# Tuning a minibinder against an integrase DNA-binding domain

The target is an Escherichia coli protein containing an integrase arm-type DNA-binding domain, and the sequence here may be just one domain of it.

Target sequence: MSITRRLLTTAAVQKAKPADKDYDLPDGHGLTLSVRTSGKKIWRFRYQRPNSTARTNITLGYYPAVTLAAARTVHDEYLGLLAQGVNPKKLEQEAAEQEKKAIDSLFINV

Starting minibinder, 91 residues: SNLSEEEREEIRRRIKMYFVAILIFRKYGGNPGKISEEELEEFRRRRERGELSEEEEYQFEALEFLRKNRKEVRTLQTLRVMIRSLNRLLQ

Predicted structure:
Amino acid sequence: MSITRRLLTTAAVQKAKPADKDYDLPDGHGLTLSVRTSGKKIWRFRYQRPNSTARTNITLGYYPAVTLAAARTVHDEYLGLLAQGVNPKKLEQEAAEQEKKAIDSLFINV
Amino acid sequence: SNLSEEEREEIRRRIKMYFVAILIFRKYGGNPGKISEEELEEFRRRRERGELSEEEEYQFEALEFLRKNRKEVRTLQTLRVMIRSLNRLLQ
């Protein structure tokens, strides 16, 4: 049993229905399931950047490939980064740049 | 650090495999459950015949990893955490 106020259940996530406008279902601490009019369900994390008043968000992935448990795991990792003064979005952007360079070198003719 | 050069080289190889896993993960739309067993079996047969290039060896290992760990590896961020953890061991 969760010991913190986590607002979503697996049933609530599964049964969320699209409406005439996009809407969010919060899980707590800035994690939300965004339910699109199309029926797509997107995990988002909204937070305040370290050493700033500016807020930002990051997409964690799509339900059902990303389960509630998986979204919470990544969310917890990001909360840990923020506690260390690290901006998760910037870290992920830097990782994507590094990956692009590494992948390009793997598929150059050897 | 007390890592041998042999251990460091294995860590570098695994990091490279994880970068290939990221490429494959994106190819399957972020859903490694879509990796077919038939595709893996074809790779496995070619490997046993010595027909895989070095790049294909990485592809096969990454496919096996994603397929085997599909319950745990559901986001690119998980793969990136694994890479960061291994990089810390090298530094």

At the start, binder helix 1 lies along the target from Gln98 to Leu106, just before a loop that ends the target chain. Binder helix 4 and the loop leading into it cover a second patch, including target Ala65, Val74, Leu91 and Glu92. The site thus mixes nonpolar surface with negative charge.

All structures and binding effects here are computed, not measured, and may be mistaken. Each variant is built on the best design so far, called the current lead, and every replacement is in the binder.

## 1. Lys16 to Arg, Gln59 to Glu, Arg74 to Phe

So, this variant versus the starting design: it is predicted to bind tighter, and it becomes the current lead.

In helix 3, Gln59 only grazes target Phe107, whereas Glu59 rests against target Leu106, Phe107 and Ile108 and hydrogen-bonds to the backbone of the last two. A carboxylate suits a loop's exposed backbone NH groups. Binder position 16 lets go of target Leu106, and position 74 of target Ala65, Thr67 and Ala70, while binder Ile24 and Val73 pick up Leu106 and Ala65 respectively. The new loop contacts may explain the gain, but no replacement is tested alone.

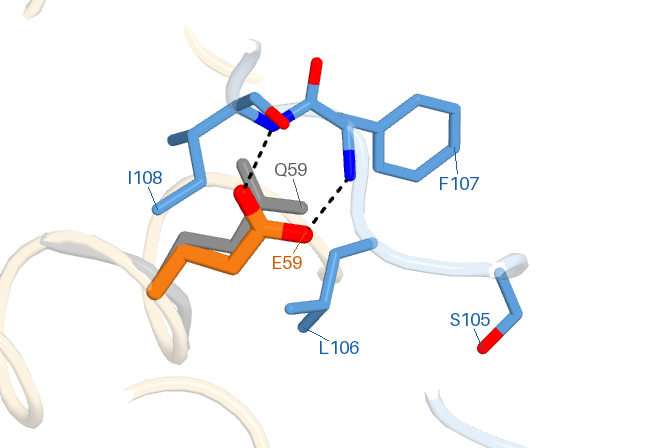
Gln59 to Glu, with the old binder laid onto the new pose: old side chain gray, new one orange, and target Ser105 through Ile108 blue. These views use one predicted model apiece and draw its polar contacts as dashes; a bond that most other predictions lack is treated as absent in the text.

## 2. Gln77 to Ile, Thr78 to Tyr, Arg84 to Tyr

Here's what these helix 4 replacements do: they sharply lower predicted affinity, so the lead stays.

In the lead, Gln77 hydrogen-bonds to the backbone of target Thr59, Thr78 brushes target Val74, and Arg84 forms salt bridges with target Glu77 and Glu92. The variant has no reliable bound structure, but lost polar bonds and added bulk are both plausible causes.

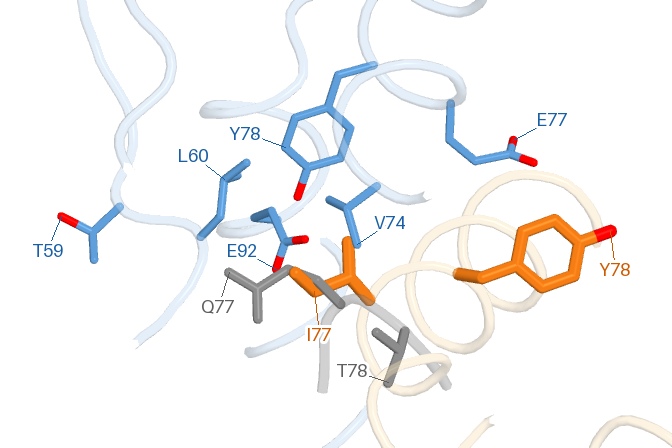
Gln77 to Ile and Thr78 to Tyr, near target Thr59, Val74, Glu77 and Tyr78.

## 3. Glu55 to Asp

Glu55 to Asp probably makes little difference to predicted binding, and it is not kept.

The shorter helix 3 side chain nearly loses target Phe107. Binder Lys27 gains target Asn109, while binder Tyr28 releases target Val110. Close packing at position 55 appears dispensable.

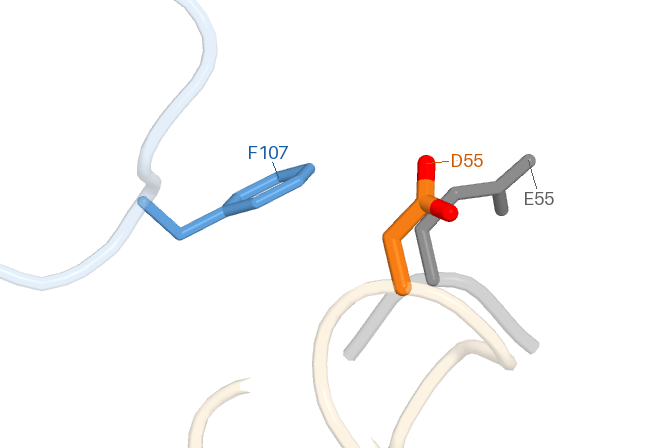
Glu55 to Asp beside target Phe107.

## 4. Glu55 to Asp, Arg84 to Met

Benchmarked against the current lead, this variant ranks far lower for predicted binding and is dropped.

Its placement on the target is uncertain. Since Asp55 alone is about neutral, suspicion falls on Met84. Methionine might mimic arginine's packing against target Leu91, but it has no charge to pair with target Glu77 and Glu92.

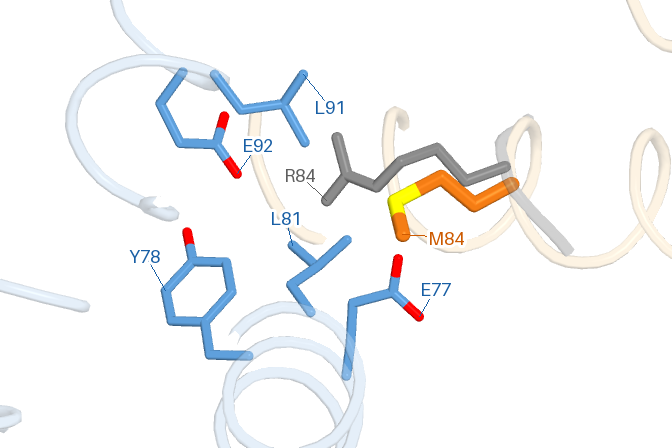
Arg84 to Met, laid onto the lead's pose, with target Glu77, Leu91 and Glu92.

## 5. Glu56 to Ser

So, Glu56 to Ser versus the current lead: modelled binding is much weaker, and Glu56 stays.

Glu56 in helix 3 leans on target Phe107, whereas serine holds no lasting contact. The binder shifts, and its Leu23 loses target Glu99, Ala102 and Leu106. The longer side chain may help brace the whole interface.

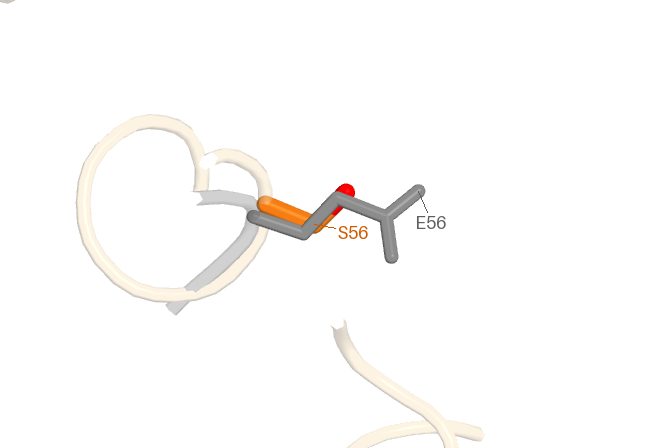
Glu56 to Ser, with the old binder laid onto the new pose and no target residue near enough to draw.

## 6. Leu23 to Phe, Tyr28 to Phe, Glu59 to Met

Here's what this trio does to the binder: it greatly lowers computed affinity and is discarded.

Leu23 in helix 1 nestles among target Glu99, Ala102, Ile103 and Leu106, but in the shifted complex Phe23 reaches only Ile103. Binder position 28 loses target Val110, and Met59 gives up the packing and hydrogen bonds at the target's terminal loop. Either an oversized ring or the lost bonds could drive the shift.

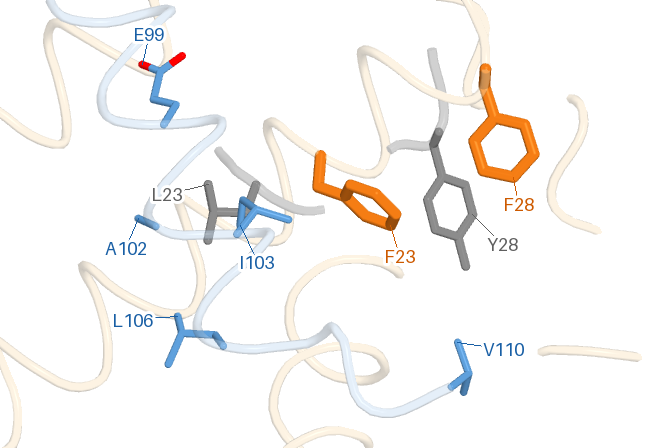
Leu23 to Phe and Tyr28 to Phe, with target Glu99, Ala102, Ile103, Leu106 and Val110.

## 7. Arg26 to His, Glu39 to Tyr

This pair is expected to impair binding severely, so the lead is unchanged.

In the lead, Arg26 in helix 1 forms a salt bridge with target Glu99, and Glu39 in helix 2 touches target Val110. Histidine, shorter and mostly uncharged, would likely forfeit that bridge, though no dependable complex emerges to confirm it and Tyr39 may contribute.

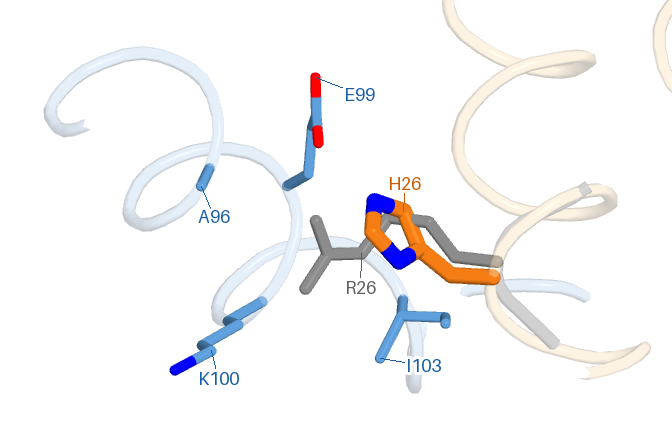
Arg26 to His, laid onto the lead's pose, with target Ala96, Glu99, Lys100 and Ile103.

## 8. Ile22 to Lys, Tyr28 to Arg, Glu39 to Lys

Benchmarked against the current lead, this variant ranks much lower for modelled binding and is set aside.

The lead's Ile22 lies against target Glu99, while its Tyr28 and Glu39 meet target Val110. The variant cannot be placed with confidence. Trading isoleucine and an aromatic ring for flexible, charged side chains may cost packing, even beside an acidic residue.

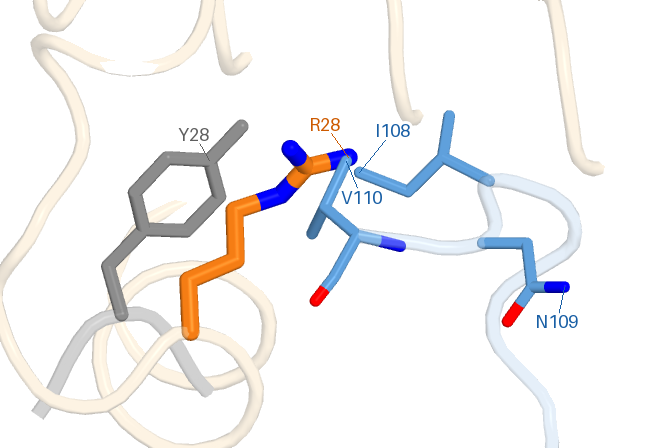
Tyr28 to Arg, laid onto the lead's pose, with target Ile108, Asn109 and Val110.

## 9. Arg84 to Gln

So, Arg84 to Gln versus the current lead: predicted binding is far weaker, and arginine stays.

This replacement alone leaves the binding mode unresolved. Glutamine is polar but neutral, so it cannot form the salt bridges to target Glu77 and Glu92. Together with the tyrosine and methionine variants, this suggests that position 84 needs charge and reach.

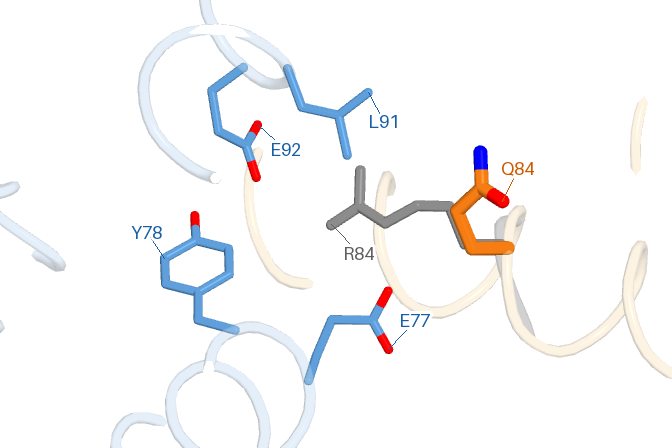
Arg84 to Gln, laid onto the lead's pose, with target Glu77, Tyr78, Leu91 and Glu92.

## 10. Arg88 to Asn

Here's what Arg88 to Asn does: it cuts predicted affinity steeply and is not adopted.

One helical turn beyond binder Arg84, Arg88 also pairs with target Glu77. With short, neutral asparagine, no convincing complex forms, which suggests that Arg84 cannot cover for its neighbor.

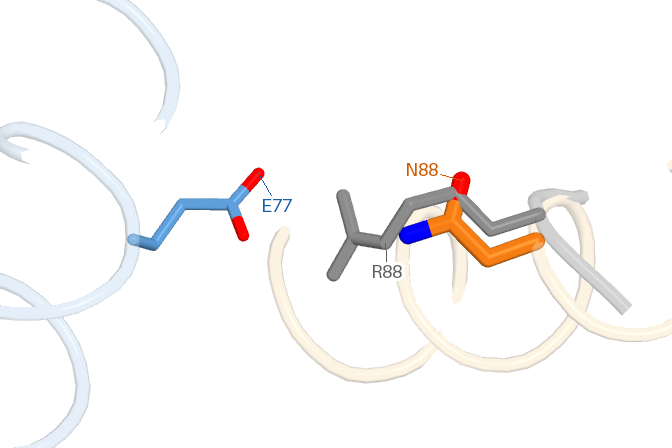
Arg88 to Asn, laid onto the lead's pose, with target Glu77.

## 11. Leu23 to Arg, Glu59 to Leu

These replacements are predicted to impair binding heavily, and neither is kept.

With no trustworthy structure, chemistry offers two guesses. Arg23 brings charge to a largely nonpolar patch around target Ile103 and Leu106, and the Leu59 side chain cannot hydrogen-bond to the target's terminal loop.

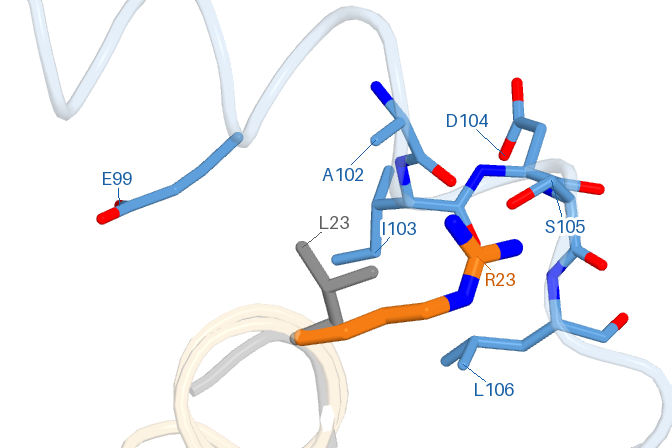
Leu23 to Arg, laid onto the lead's pose, with target Glu99 and Ala102 through Leu106.

## 12. Phe19 to Tyr

Benchmarked against the current lead, Phe19 to Tyr ranks far lower for computed binding, so Phe19 remains.

This helix 1 ring lies across target Gln98, Glu99 and Ala102. Adding just a hydroxyl leaves the binder without a well-defined placement. The hydroxyl may crowd the target or be buried without a partner, but the contacts do not settle the cause.

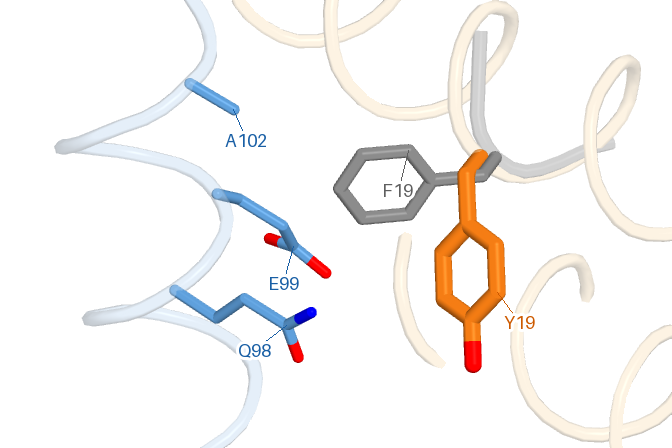
Phe19 to Tyr, laid onto the lead's pose, with target Gln98, Glu99 and Ala102.

## 13. Leu23 to Val, Glu55 to Met, Val73 to Met

So, this variant versus the current lead: it is predicted to bind more weakly, and the lead stands.

Val23 keeps all of leucine's target partners. Met55 trades target Phe107 for a glancing contact with target Leu106, and Met73, in the binder's loop, leaves target Ala65. Binder Glu59 also stops packing against target Ile108. These losses may matter more than the smaller side chain at position 23.

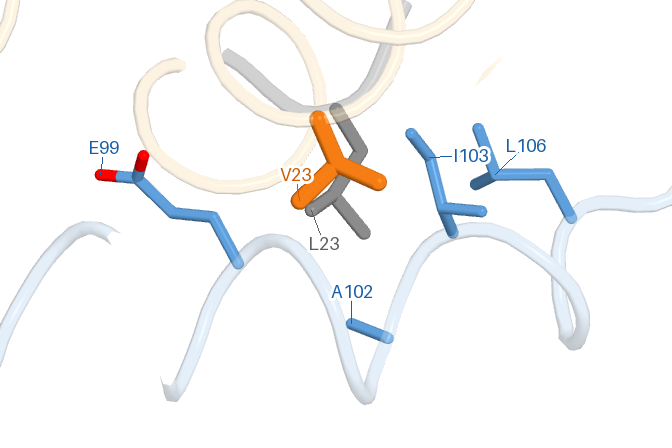
Leu23 to Val among target Glu99, Ala102, Ile103 and Leu106.

## 14. Arg26 to Leu, Lys27 to Gln, Tyr28 to Trp

These helix 1 replacements are expected to impair binding greatly and are left behind.

In the lead, Arg26 pairs with target Glu99, Lys27 hydrogen-bonds to the backbone of target Ile108, and Tyr28 meets target Val110. The variant's position is unresolved. As in variant 7, losing the salt bridge is a plausible but unisolated cause.

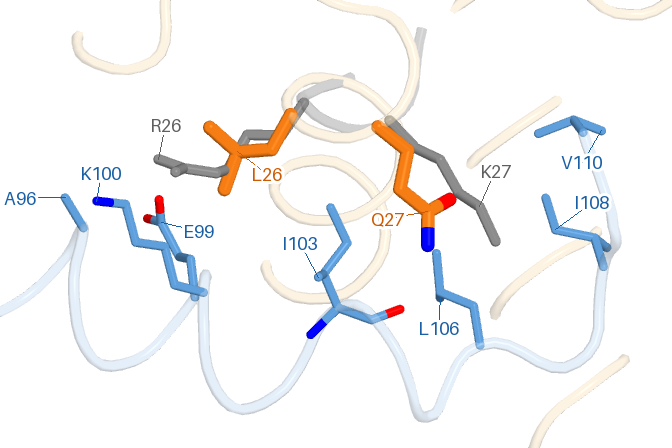
Arg26 to Leu and Lys27 to Gln, laid onto the lead's pose, with target Glu99, Ile103, Ile108 and Val110.

## 15. Tyr28 to Phe, Glu39 to Leu

Benchmarked against the current lead, this variant ranks higher for predicted binding, and both replacements carry forward.

Phe28 keeps target Val110, while Leu39 lets it go. Binder Arg26 and Lys27 settle against target Ile103, although Lys27 loses its backbone hydrogen bond. Binder Val73 moves from target Ala65 to Lys40, and binder Gln77 loses target Val74. Less polar surroundings may suit the target's hydrophobic tail, but the credit cannot be divided. Phe28 also appears in variant 6, so that loss likely involves its companions.

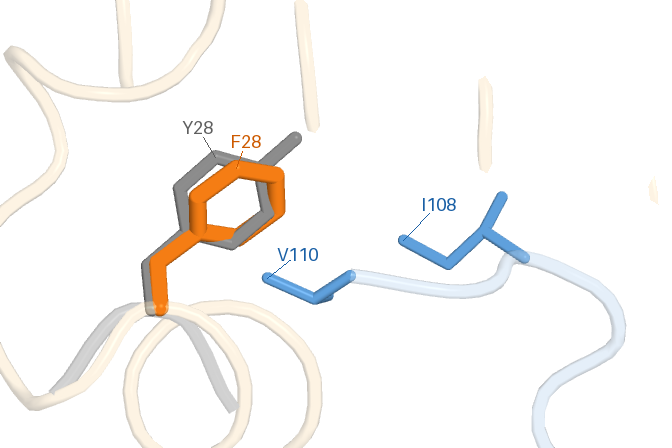
Tyr28 to Phe, with the old binder laid onto the new pose, beside target Ile108 and Val110.

## 16. Glu59 to Asp

So, Glu59 to Asp versus the current lead: they are predicted to bind about equally, and Glu59 stays.

Asp59 touches target Ile108 instead of Leu106 and Phe107, and the backbone hydrogen bonds disappear. Either those bonds are not essential, or changes elsewhere compensate, such as a salt bridge from binder Arg80 to target Glu92.

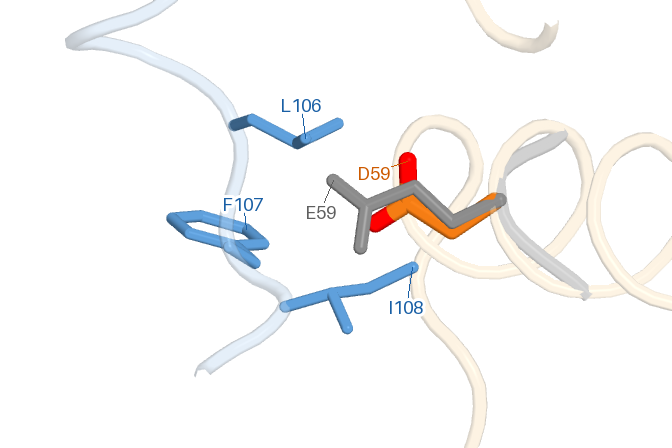
Glu59 to Asp, with the old binder laid onto the new pose, beside target Leu106, Phe107 and Ile108.

## 17. Lys27 to Arg, Leu63 to Lys

Here's what this pair does: it lowers modelled affinity drastically and is rejected.

Lys27 lies along target Ile103, Leu106 and Val110, whereas Arg27 merely skims Val110. In helix 3, Lys63 loses leucine's contact with target Ile108. Binder Ile24, Phe43 and Glu55 also lose their hold on the tail, suggesting that the surface cradling it is disrupted. Either replacement could be responsible.

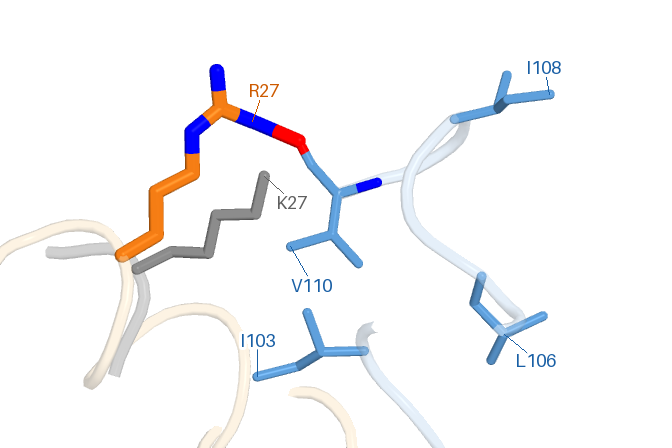
Lys27 to Arg, with target Ile103, Leu106, Ile108 and Val110.

## 18. Met82 to Lys

By prediction, Met82 to Lys probably improves binding, and it joins the lead.

Met82 in helix 4 touches target Ala65, while Lys82 has no stable partner. Binder Val73 returns to target Ala65, binder Gln77 regains target Val74, and binder Arg80 pairs with target Glu92. The same rearrangement brings no net gain in variant 16, so the contacts do not fully explain this one.

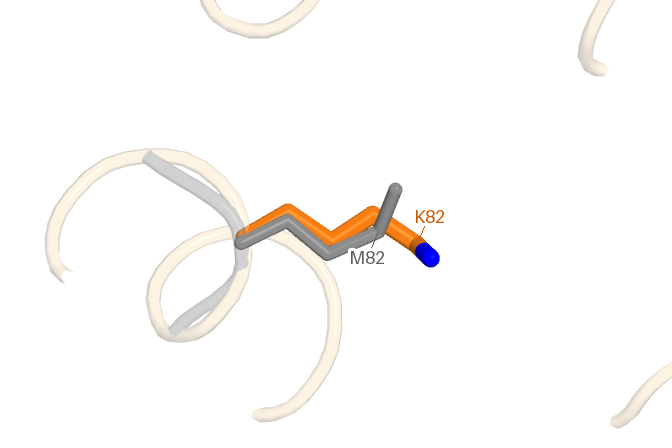
Met82 to Lys, with the old binder laid onto the new pose and no target residue near enough to draw.

## The final design

The best design is variant 18, predicted to bind far better than the start. It carries Lys16 to Arg, Tyr28 to Phe, Glu39 to Leu, Gln59 to Glu, Arg74 to Phe and Met82 to Lys.

Final sequence: SNLSEEEREEIRRRIRMYFVAILIFRKFGGNPGKISEELLEEFRRRRERGELSEEEEYEFEALEFLRKNRKEVFTLQTLRVKIRSLNRLLQ

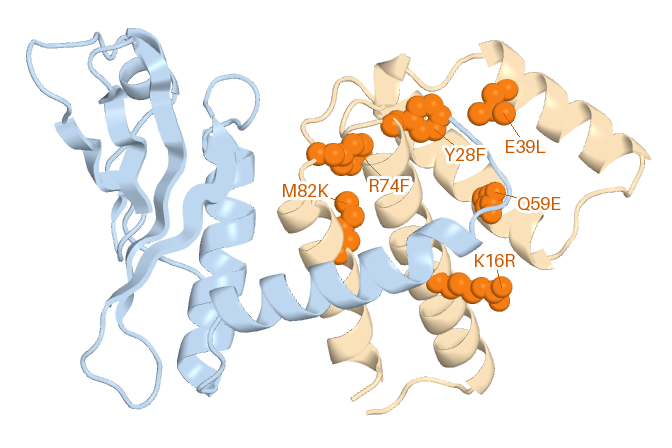
The final complex, with the target pale blue, the binder pale orange and side chains that differ from the start as orange spheres.

## What this target wants

The predictions favor long, positive side chains facing the target's glutamates. The clearest cases are binder Arg84, against target Glu77 and Glu92, and binder Arg88, against Glu77. Binder Arg26 and Arg80 pair with target Glu99, though neither is tested alone.

Along the target helix around Ala102, they favor closely fitting nonpolar residues: phenylalanine at binder position 19 and, less certainly, isoleucine at 22 and leucine at 23.

For the target's tail, Leu106 through Val110, they favor a cradle of binder Ile24, Phe28, Phe43 and Leu63, edged by Lys27, Glu56 and an acidic residue at 59. Aspartate is tolerated at binder position 55 or 59.

The predictions argue against neutralizing binder Arg84 or Arg88, adding a hydroxyl to Phe19, or trimming Glu56 to serine. Combined replacements also caution against positive charge at binder positions 22, 23, 28 and 63.